Mutating a nanobody against a plasmid maintenance system killer protein

The starting design was a nanobody set against a plasmid maintenance system killer protein from an unclassified Mesorhizobium.

Target: MLTYFSYQRLSSSMKVRFARKIDALVETDQANSTGLPAGVIASARTKLQFIRGARDERDLRQWTSLHFKRLKGDTNECSIRLNDQYRMHFTLDSSCQPNEIEVTFIGDPH

Starting nanobody: QVQLVESGGGLVQPGRSLRLSCAASGYTSLLILMAWYRQAPGKQRELVASIFIDGDTDYADSVKGRFTISRDNGKNTVYLQMNSLKPEDTAVYYCNVPLRDYWGQGTQVTVSS

Computed backbone of the complex, before any changes:
Amino acid sequence: MLTYFSYQRLSSSMKVRFARKIDALVETDQANSTGLPAGVIASARTKLQFIRGARDERDLRQWTSLHFKRLKGDTNECSIRLNDQYRMHFTLDSSCQPNEIEVTFIGDPH
Amino acid sequence: QVQLVESGGGLVQPGRSLRLSCAASGYTSLLILMAWYRQAPGKQRELVASIFIDGDTDYADSVKGRFTISRDNGKNTVYLQMNSLKPEDTAVYYCNVPLRDYWGQGTQVTVSS
Repeated sequence: MLTYFSYQRLSSSMKVRFARKIDALVETDQANSTGLPAGVIASARTKLQFIRGARDERDLRQWTSLHFKRLKGDTNECSIRLNDQYRMHFTLDSSCQPNEIEVTFIGDPH
Repeated sequence: QVQLVESGGGLVQPGRSLRLSCAASGYTSLLILMAWYRQAPGKQRELVASIFIDGDTDYADSVKGRFTISRDNGKNTVYLQMNSLKPEDTAVYYCNVPLRDYWGQGTQVTVSS
């Protein structure tokens, strides 16, 4: 049986990957090449660090400032807020442990 | 390990203000999200306010407009400015790092005539 600390660290880290190479730049020294505003880059980095420490969808729903929601249409696609205009979209696969996230879009979907 | 130390609690009259502080030390790279909780006698612990490292905040409905959470990332310190205090704000206030379940020992706030 894992200890509380070991369990939290080992089993609660969501795996993150990116569907688009441009979005993956957000966490690199080339983040300005995304064309995203600096505040959006900072928010995306913060929220990605949060997601990597989260256990599952419940952790995403718990914090109302994320404005987590499932998008209409296809299953598994989700959204969180980066600011009033910008969103991060991703798929969430809860059939895996750790749960898997694929970022599909960082931008203004409007 | 992260240590969290709350301070700034006390006894105050209704309508007055207090500012709570939570100083974090140790391996502070895990402080993406910080929160204040409170627990009144005989009640369940409730979330009061939270703040992400990028400044995004959220508040319980019962404190919106009266309380302000803020942080100084250079000092690894989170603050709760509590204005217009009411007797129902009487509780032990805890600082917390939600993703890692780190808690301070708490600081008592008592609002009474």

With each chain numbered sequentially, the nanobody's CDR2 lay against a target helix bearing S43, T46 and K47 and reached across to target T64. CDR1 and CDR3 met target F50 farther along that helix, while side chains from all three loops and the framework gathered around target W63. All structures and changes in binding described here were computed, not measured. Each step mutated the parent, meaning the best nanobody so far.

The first step was I53T/D54T in CDR2. Both original residues rested on target T46, and D54 also formed a hydrogen bond with target S43 and a salt bridge with target K47. Predicted binding after these mutations was reduced. T54 kept only the contact with target T46, which T53 merely grazed and nanobody F52 no longer packed against. Lost charge pairing and looser packing may both have contributed.

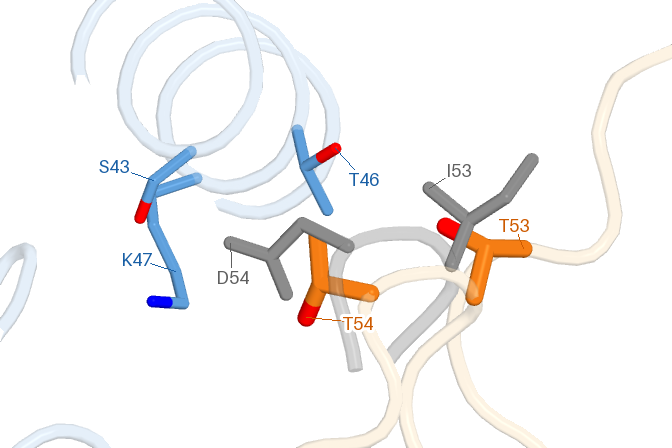
I53T/D54T near target S43, T46 and K47, with old side chains gray, new ones orange and target residues blue. These views use one predicted model apiece and draw its polar contacts as dashes; the text counts only contacts that most of the models share.

Next came D58L/D101E. D58 lay against target T64 and hydrogen-bonded to it, while D101 in CDR3 had no stable partner. The predicted outcome was a steep decline in binding. The variant could not be placed reliably, perhaps because leucine cannot supply the aspartate's hydrogen bond.

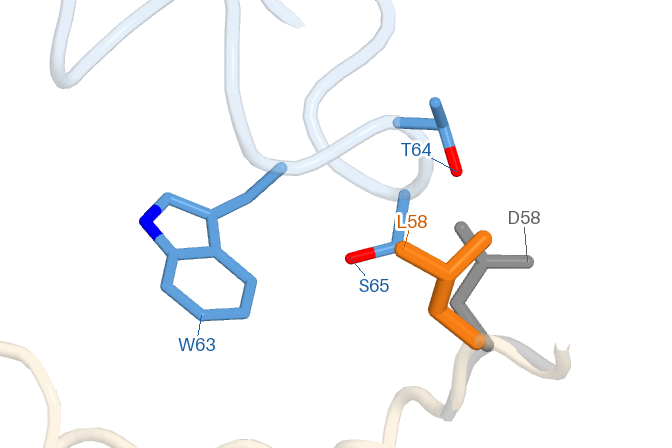
D58L, laid onto the parent's pose, near target W63, T64 and S65.

F52L/Y102M altered a CDR2 ring nestled among target T46, K47, F50 and L66, and a CDR3 tyrosine without lasting contacts. Given these mutations, the model expected greatly diminished binding. No clear pose emerged. Leucine may have been too small to replace the broad aromatic face.

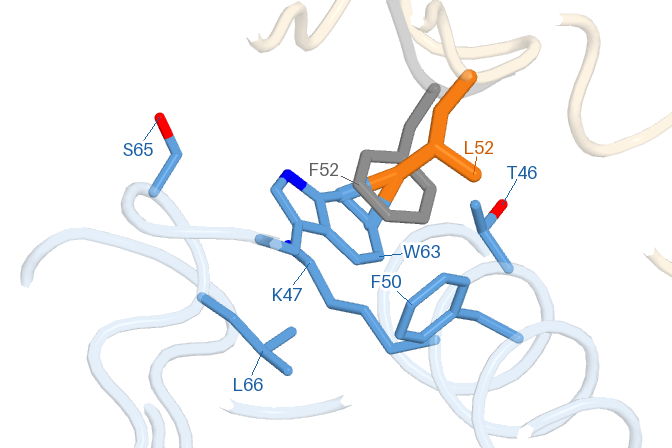
F52L among target T46, K47, F50 and L66.

D54Q/Y102W replaced the aspartate paired with target S43 and K47, along with the unengaged tyrosine. In their presence, modelled binding appeared much weaker. The pose became uncertain. Glutamine can form hydrogen bonds, but it is longer than aspartate and lacks the charge that presumably suited the lysine.

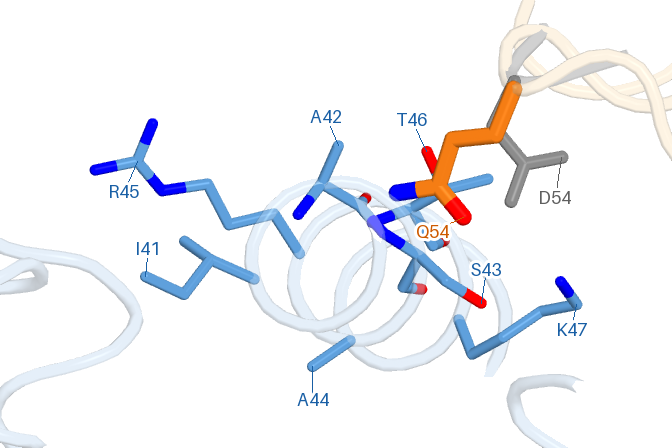
D54Q, laid onto the parent's pose, near target S43, T46 and K47.

D54Y/T57H changed the same aspartate and a CDR2 threonine that brushed target S65. Predicted binding was sharply reduced. No dependable placement was found. A bulky neutral ring would forfeit the salt bridge, although the histidine may also have interfered.

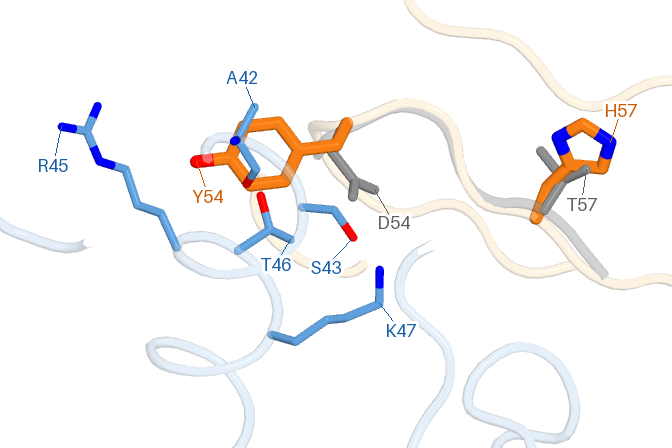
D54Y/T57H, laid onto the parent's pose, near target S43, T46 and K47.

D58S/Y102S put serines in place of the aspartate bonded to target T64 and the free tyrosine. The computed outcome was a large decline. The complex had no settled arrangement. Serine is polar, but may have lacked the reach or charge needed at position 58.

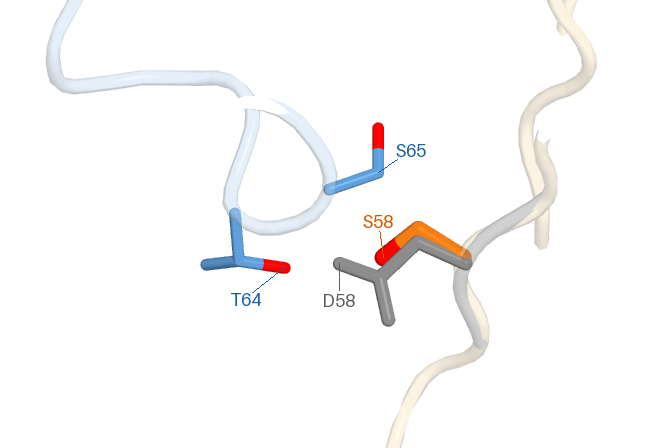
D58S, laid onto the parent's pose, near target T64 and S65.

L30I changed a CDR1 leucine that made no regular contact with the target. The model expected essentially unaltered binding. Isoleucine also stayed clear, which probably explains why the different branching mattered so little.

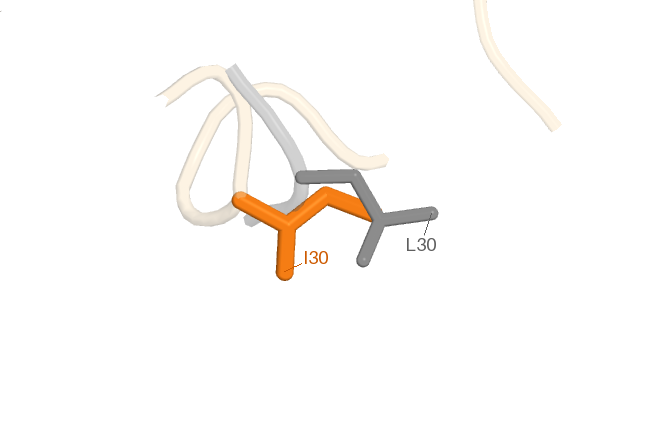
L30I, with no target residue close enough to be drawn.

D58Y/D101V removed the partner of target T64 and the unpaired CDR3 aspartate. With these mutations, predicted binding appeared greatly diminished. The pose was again unresolved. Hydrophobic, small polar and aromatic replacements for D58 had now fared alike, suggesting a need for the carboxylate, though none was tested alone.

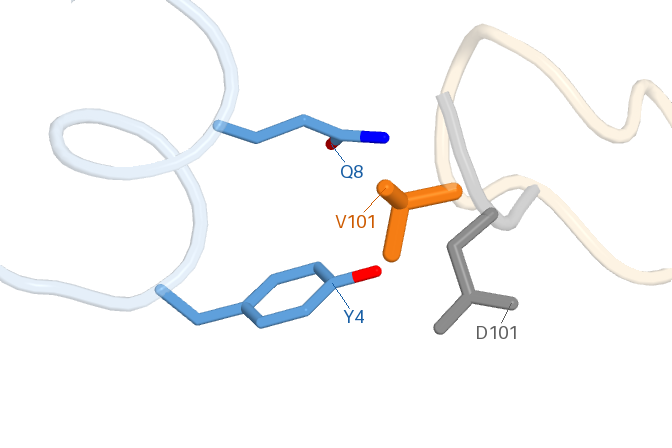
D101V, laid onto the parent's pose, near target Y4 and Q8.

P98R/L99M changed CDR3, where P98 leaned on target W63 and L99 on target F50 and G53. Predicted binding was much reduced. The variant found no convincing position. Trading a rigid proline and a branched leucine for long, flexible residues may have disturbed the loop's fit.

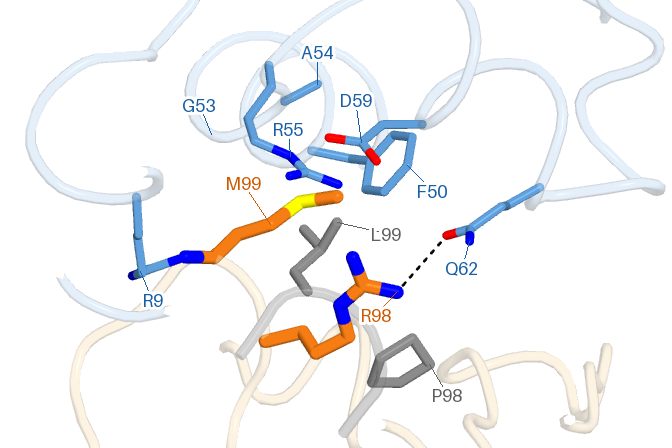
P98R/L99M near target F50, G53, R55 and Q62.

T57I/R100L replaced the threonine skimming target S65 and a CDR3 arginine with no consistent partner. The predicted outcome was an improvement, and this variant became the parent. I57 still only skimmed target S65, and L100 made no firm contact. Elsewhere, nanobody F52 gained packing against target W63, and nanobody D54 against target S43. The benefit may have been indirect, and could not be assigned to either mutation.

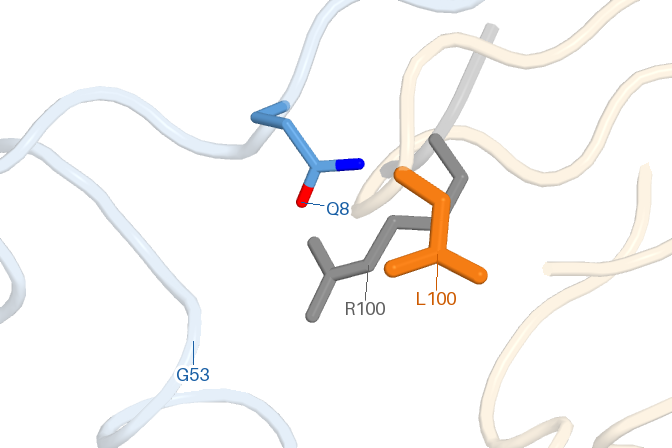
R100L near target Q8 and G53.

I32V shortened a CDR1 side chain resting on target Q49 and F50. Given this mutation, the model expected improved binding, so it was carried forward. Valine kept those contacts and added target T46, although a hydrogen bond from nanobody Y37 to target Q62 disappeared. The smaller side chain probably let CDR1 sit more snugly against the helix.

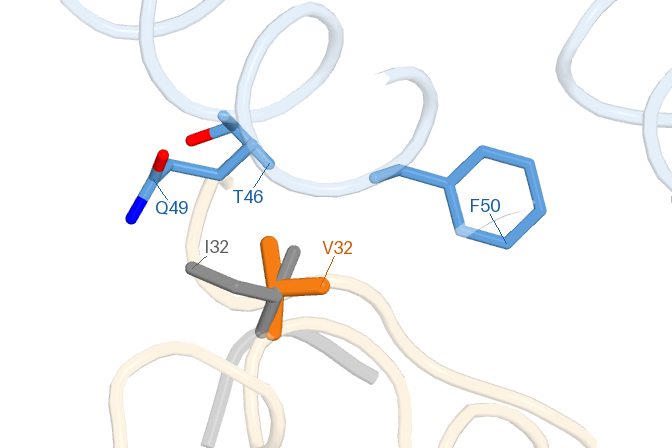
I32V beside target T46, Q49 and F50.

Y102S removed a ring that, in the current parent, lay against target Y7. In its presence, modelled binding appeared about the same, and the parent was retained. Serine lost the contact, which was therefore probably dispensable. This also pointed to D58S as the likelier cause of the decline with D58S/Y102S, albeit in a different parent.

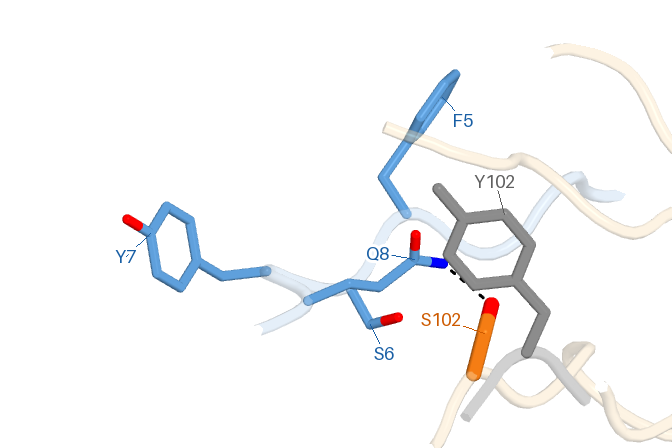
Y102S near target F5, S6, Y7 and Q8.

D54L/L99M replaced the aspartate engaging target S43, T46 and K47, and the leucine covering target F50 and G53. Predicted binding was strongly reduced. No trustworthy pose remained. Leucine resembles aspartate in size but cannot make its polar bonds, and the methionine may have added to the cost.

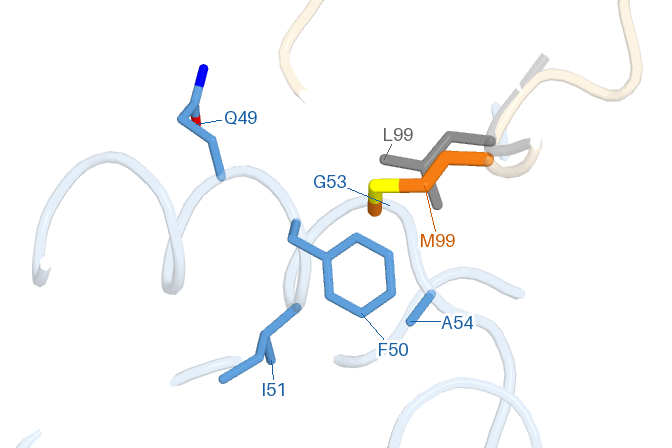
L99M, laid onto the parent's pose, near target Q49, F50 and G53.

S29P/L100R changed a CDR1 serine lightly touching target Q49 and restored arginine where L100 now rested on target Y7. The computed outcome was an improvement, making this the new parent. The pose shifted, and the backbone of P29 hydrogen-bonded to target Q49. R100 formed hydrogen bonds with target S13 and the backbone of target G53, despite lying near the positive target R55. That target arginine gained a hydrogen bond to the nanobody's P98 backbone and a salt bridge with nanobody D101. Proline may have steadied CDR1, and D101 may have offset the repulsion between arginines, but the mutations' contributions were not separated.

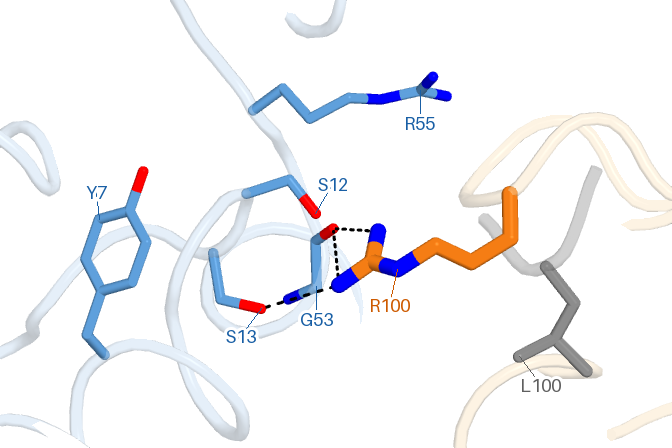
L100R near target Y7, S13, G53 and R55.

D54H/D101W replaced the aspartates paired with target K47 and R55, respectively. The model expected far weaker binding. The nanobody could not be positioned with confidence, plausibly because neither basic target residue kept that acidic partner.

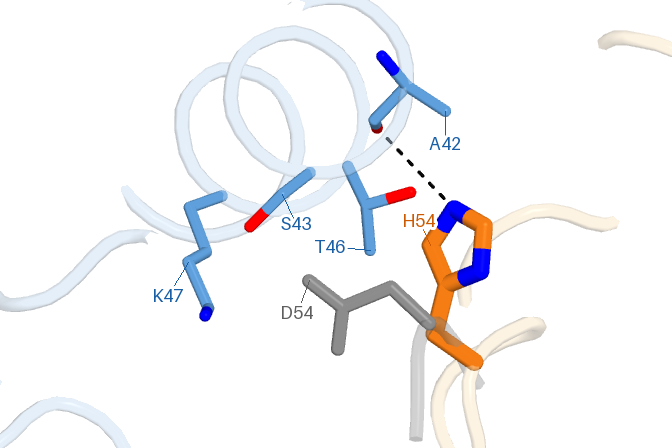
D54H near target S43, T46 and K47.

F52M/D58S altered the ring among target T46, K47, F50 and L66, and the aspartate now hydrogen-bonded to the backbone of target T64 and S65 and to the latter's side chain. In their presence, predicted binding appeared severely diminished. The pose was indeterminate. Methionine lacks a flat ring and serine a carboxylate, so either could have been responsible.

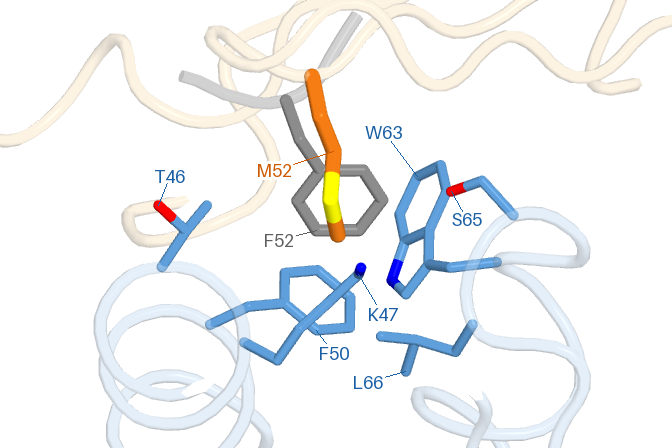
F52M among target T46, K47, F50 and L66.

L33G/P98S changed two residues flanking target W63. L33 also met target F50, and the P98 backbone bonded to target R55. Predicted binding was greatly reduced. No reliable complex formed in the model. The mutations probably stripped hydrophobic cover from the target's aromatic rings while loosening both loops.

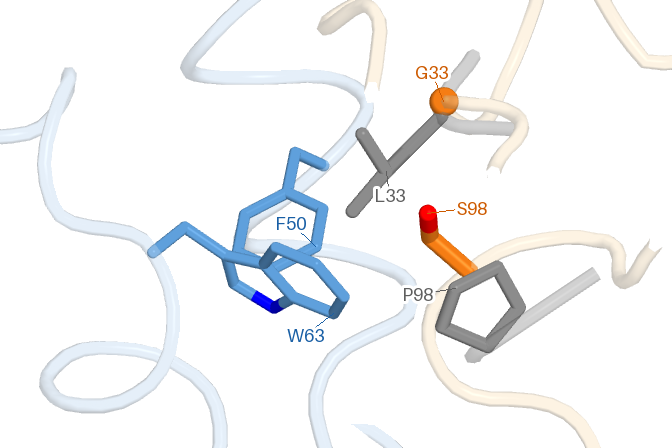
L33G/P98S, laid onto the parent's pose, near target F50 and W63.

S50R replaced a small CDR2 residue tucked against target W63. The predicted outcome was a large decline. The variant had no well-defined pose, most likely because a long, charged side chain did not fit beside the tryptophan.

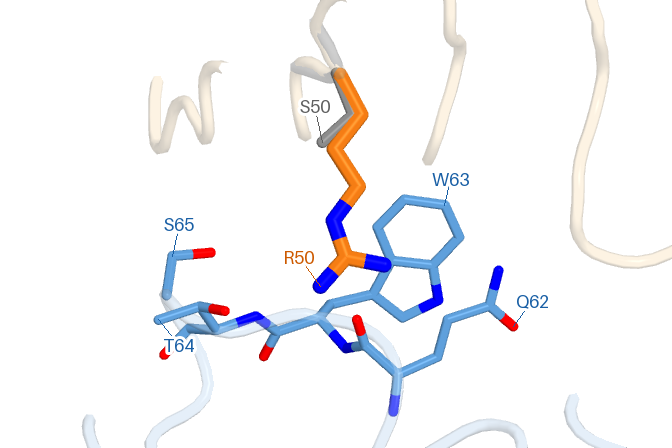
S50R, laid onto the parent's pose, near target Q62, W63 and T64.

V32I/L99M changed the valine on target T46, Q49 and F50, and the leucine that lay on target F50, G53 and A54 and bonded through its backbone to target R55. The model expected greatly diminished binding. I32 retained only target Q49, and M99 only target F50 and G53. Nanobody P98 lost its bond to target R55, and nanobody R100 its bond to target S13. The extra bulk at position 32 probably hurt, given the earlier gain from I32V, and methionine may have unsettled CDR3.

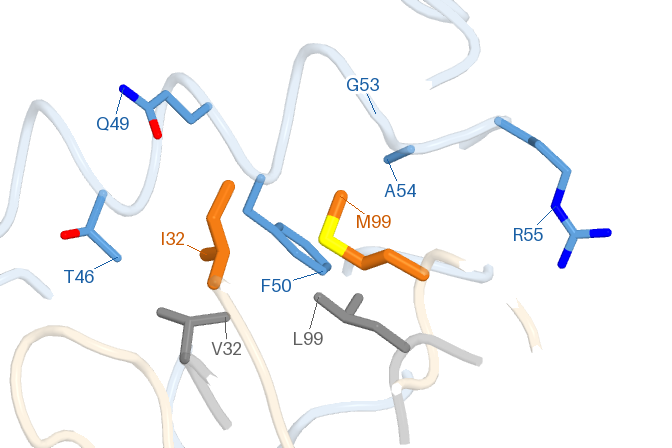
V32I/L99M near target T46, Q49, F50 and R55.

The best design overall carried S29P/I32V/T57I, with position 100 back to its original arginine. Its modelled interface was confident, and it was predicted to bind far better than the start.

Final nanobody: QVQLVESGGGLVQPGRSLRLSCAASGYTPLLVLMAWYRQAPGKQRELVASIFIDGDIDYADSVKGRFTISRDNGKNTVYLQMNSLKPEDTAVYYCNVPLRDYWGQGTQVTVSS

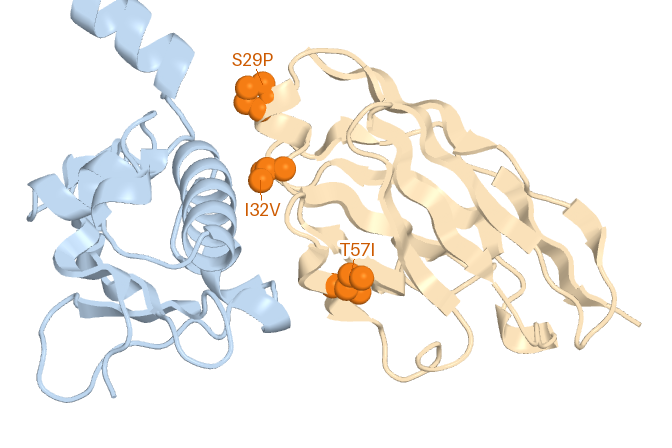
The final complex, with the target pale blue, the nanobody pale orange and side chains differing from the start as orange spheres.

Against this target, the predictions favored a close hydrophobic fit bordered by acidic residues. Target F50 and W63 were covered by nanobody L33, F52, P98 and L99, with compact V32 against the helix and small S50 beside the tryptophan. Nanobody D54 and D56 paired with target K47, D58 bonded to target T64 and S65, and D101 paired with target R55. At the edges, nanobody P29 and R100 supplied hydrogen bonds, while positions 30 and 102 tolerated the single mutations tried.

The predictions argued most directly against arginine at nanobody position 50 and isoleucine in place of valine at 32. They also disfavored replacing D54 or D58, losing the ring at 52, altering L33 or P98, and placing methionine at 99, although these lessons rested on paired mutations.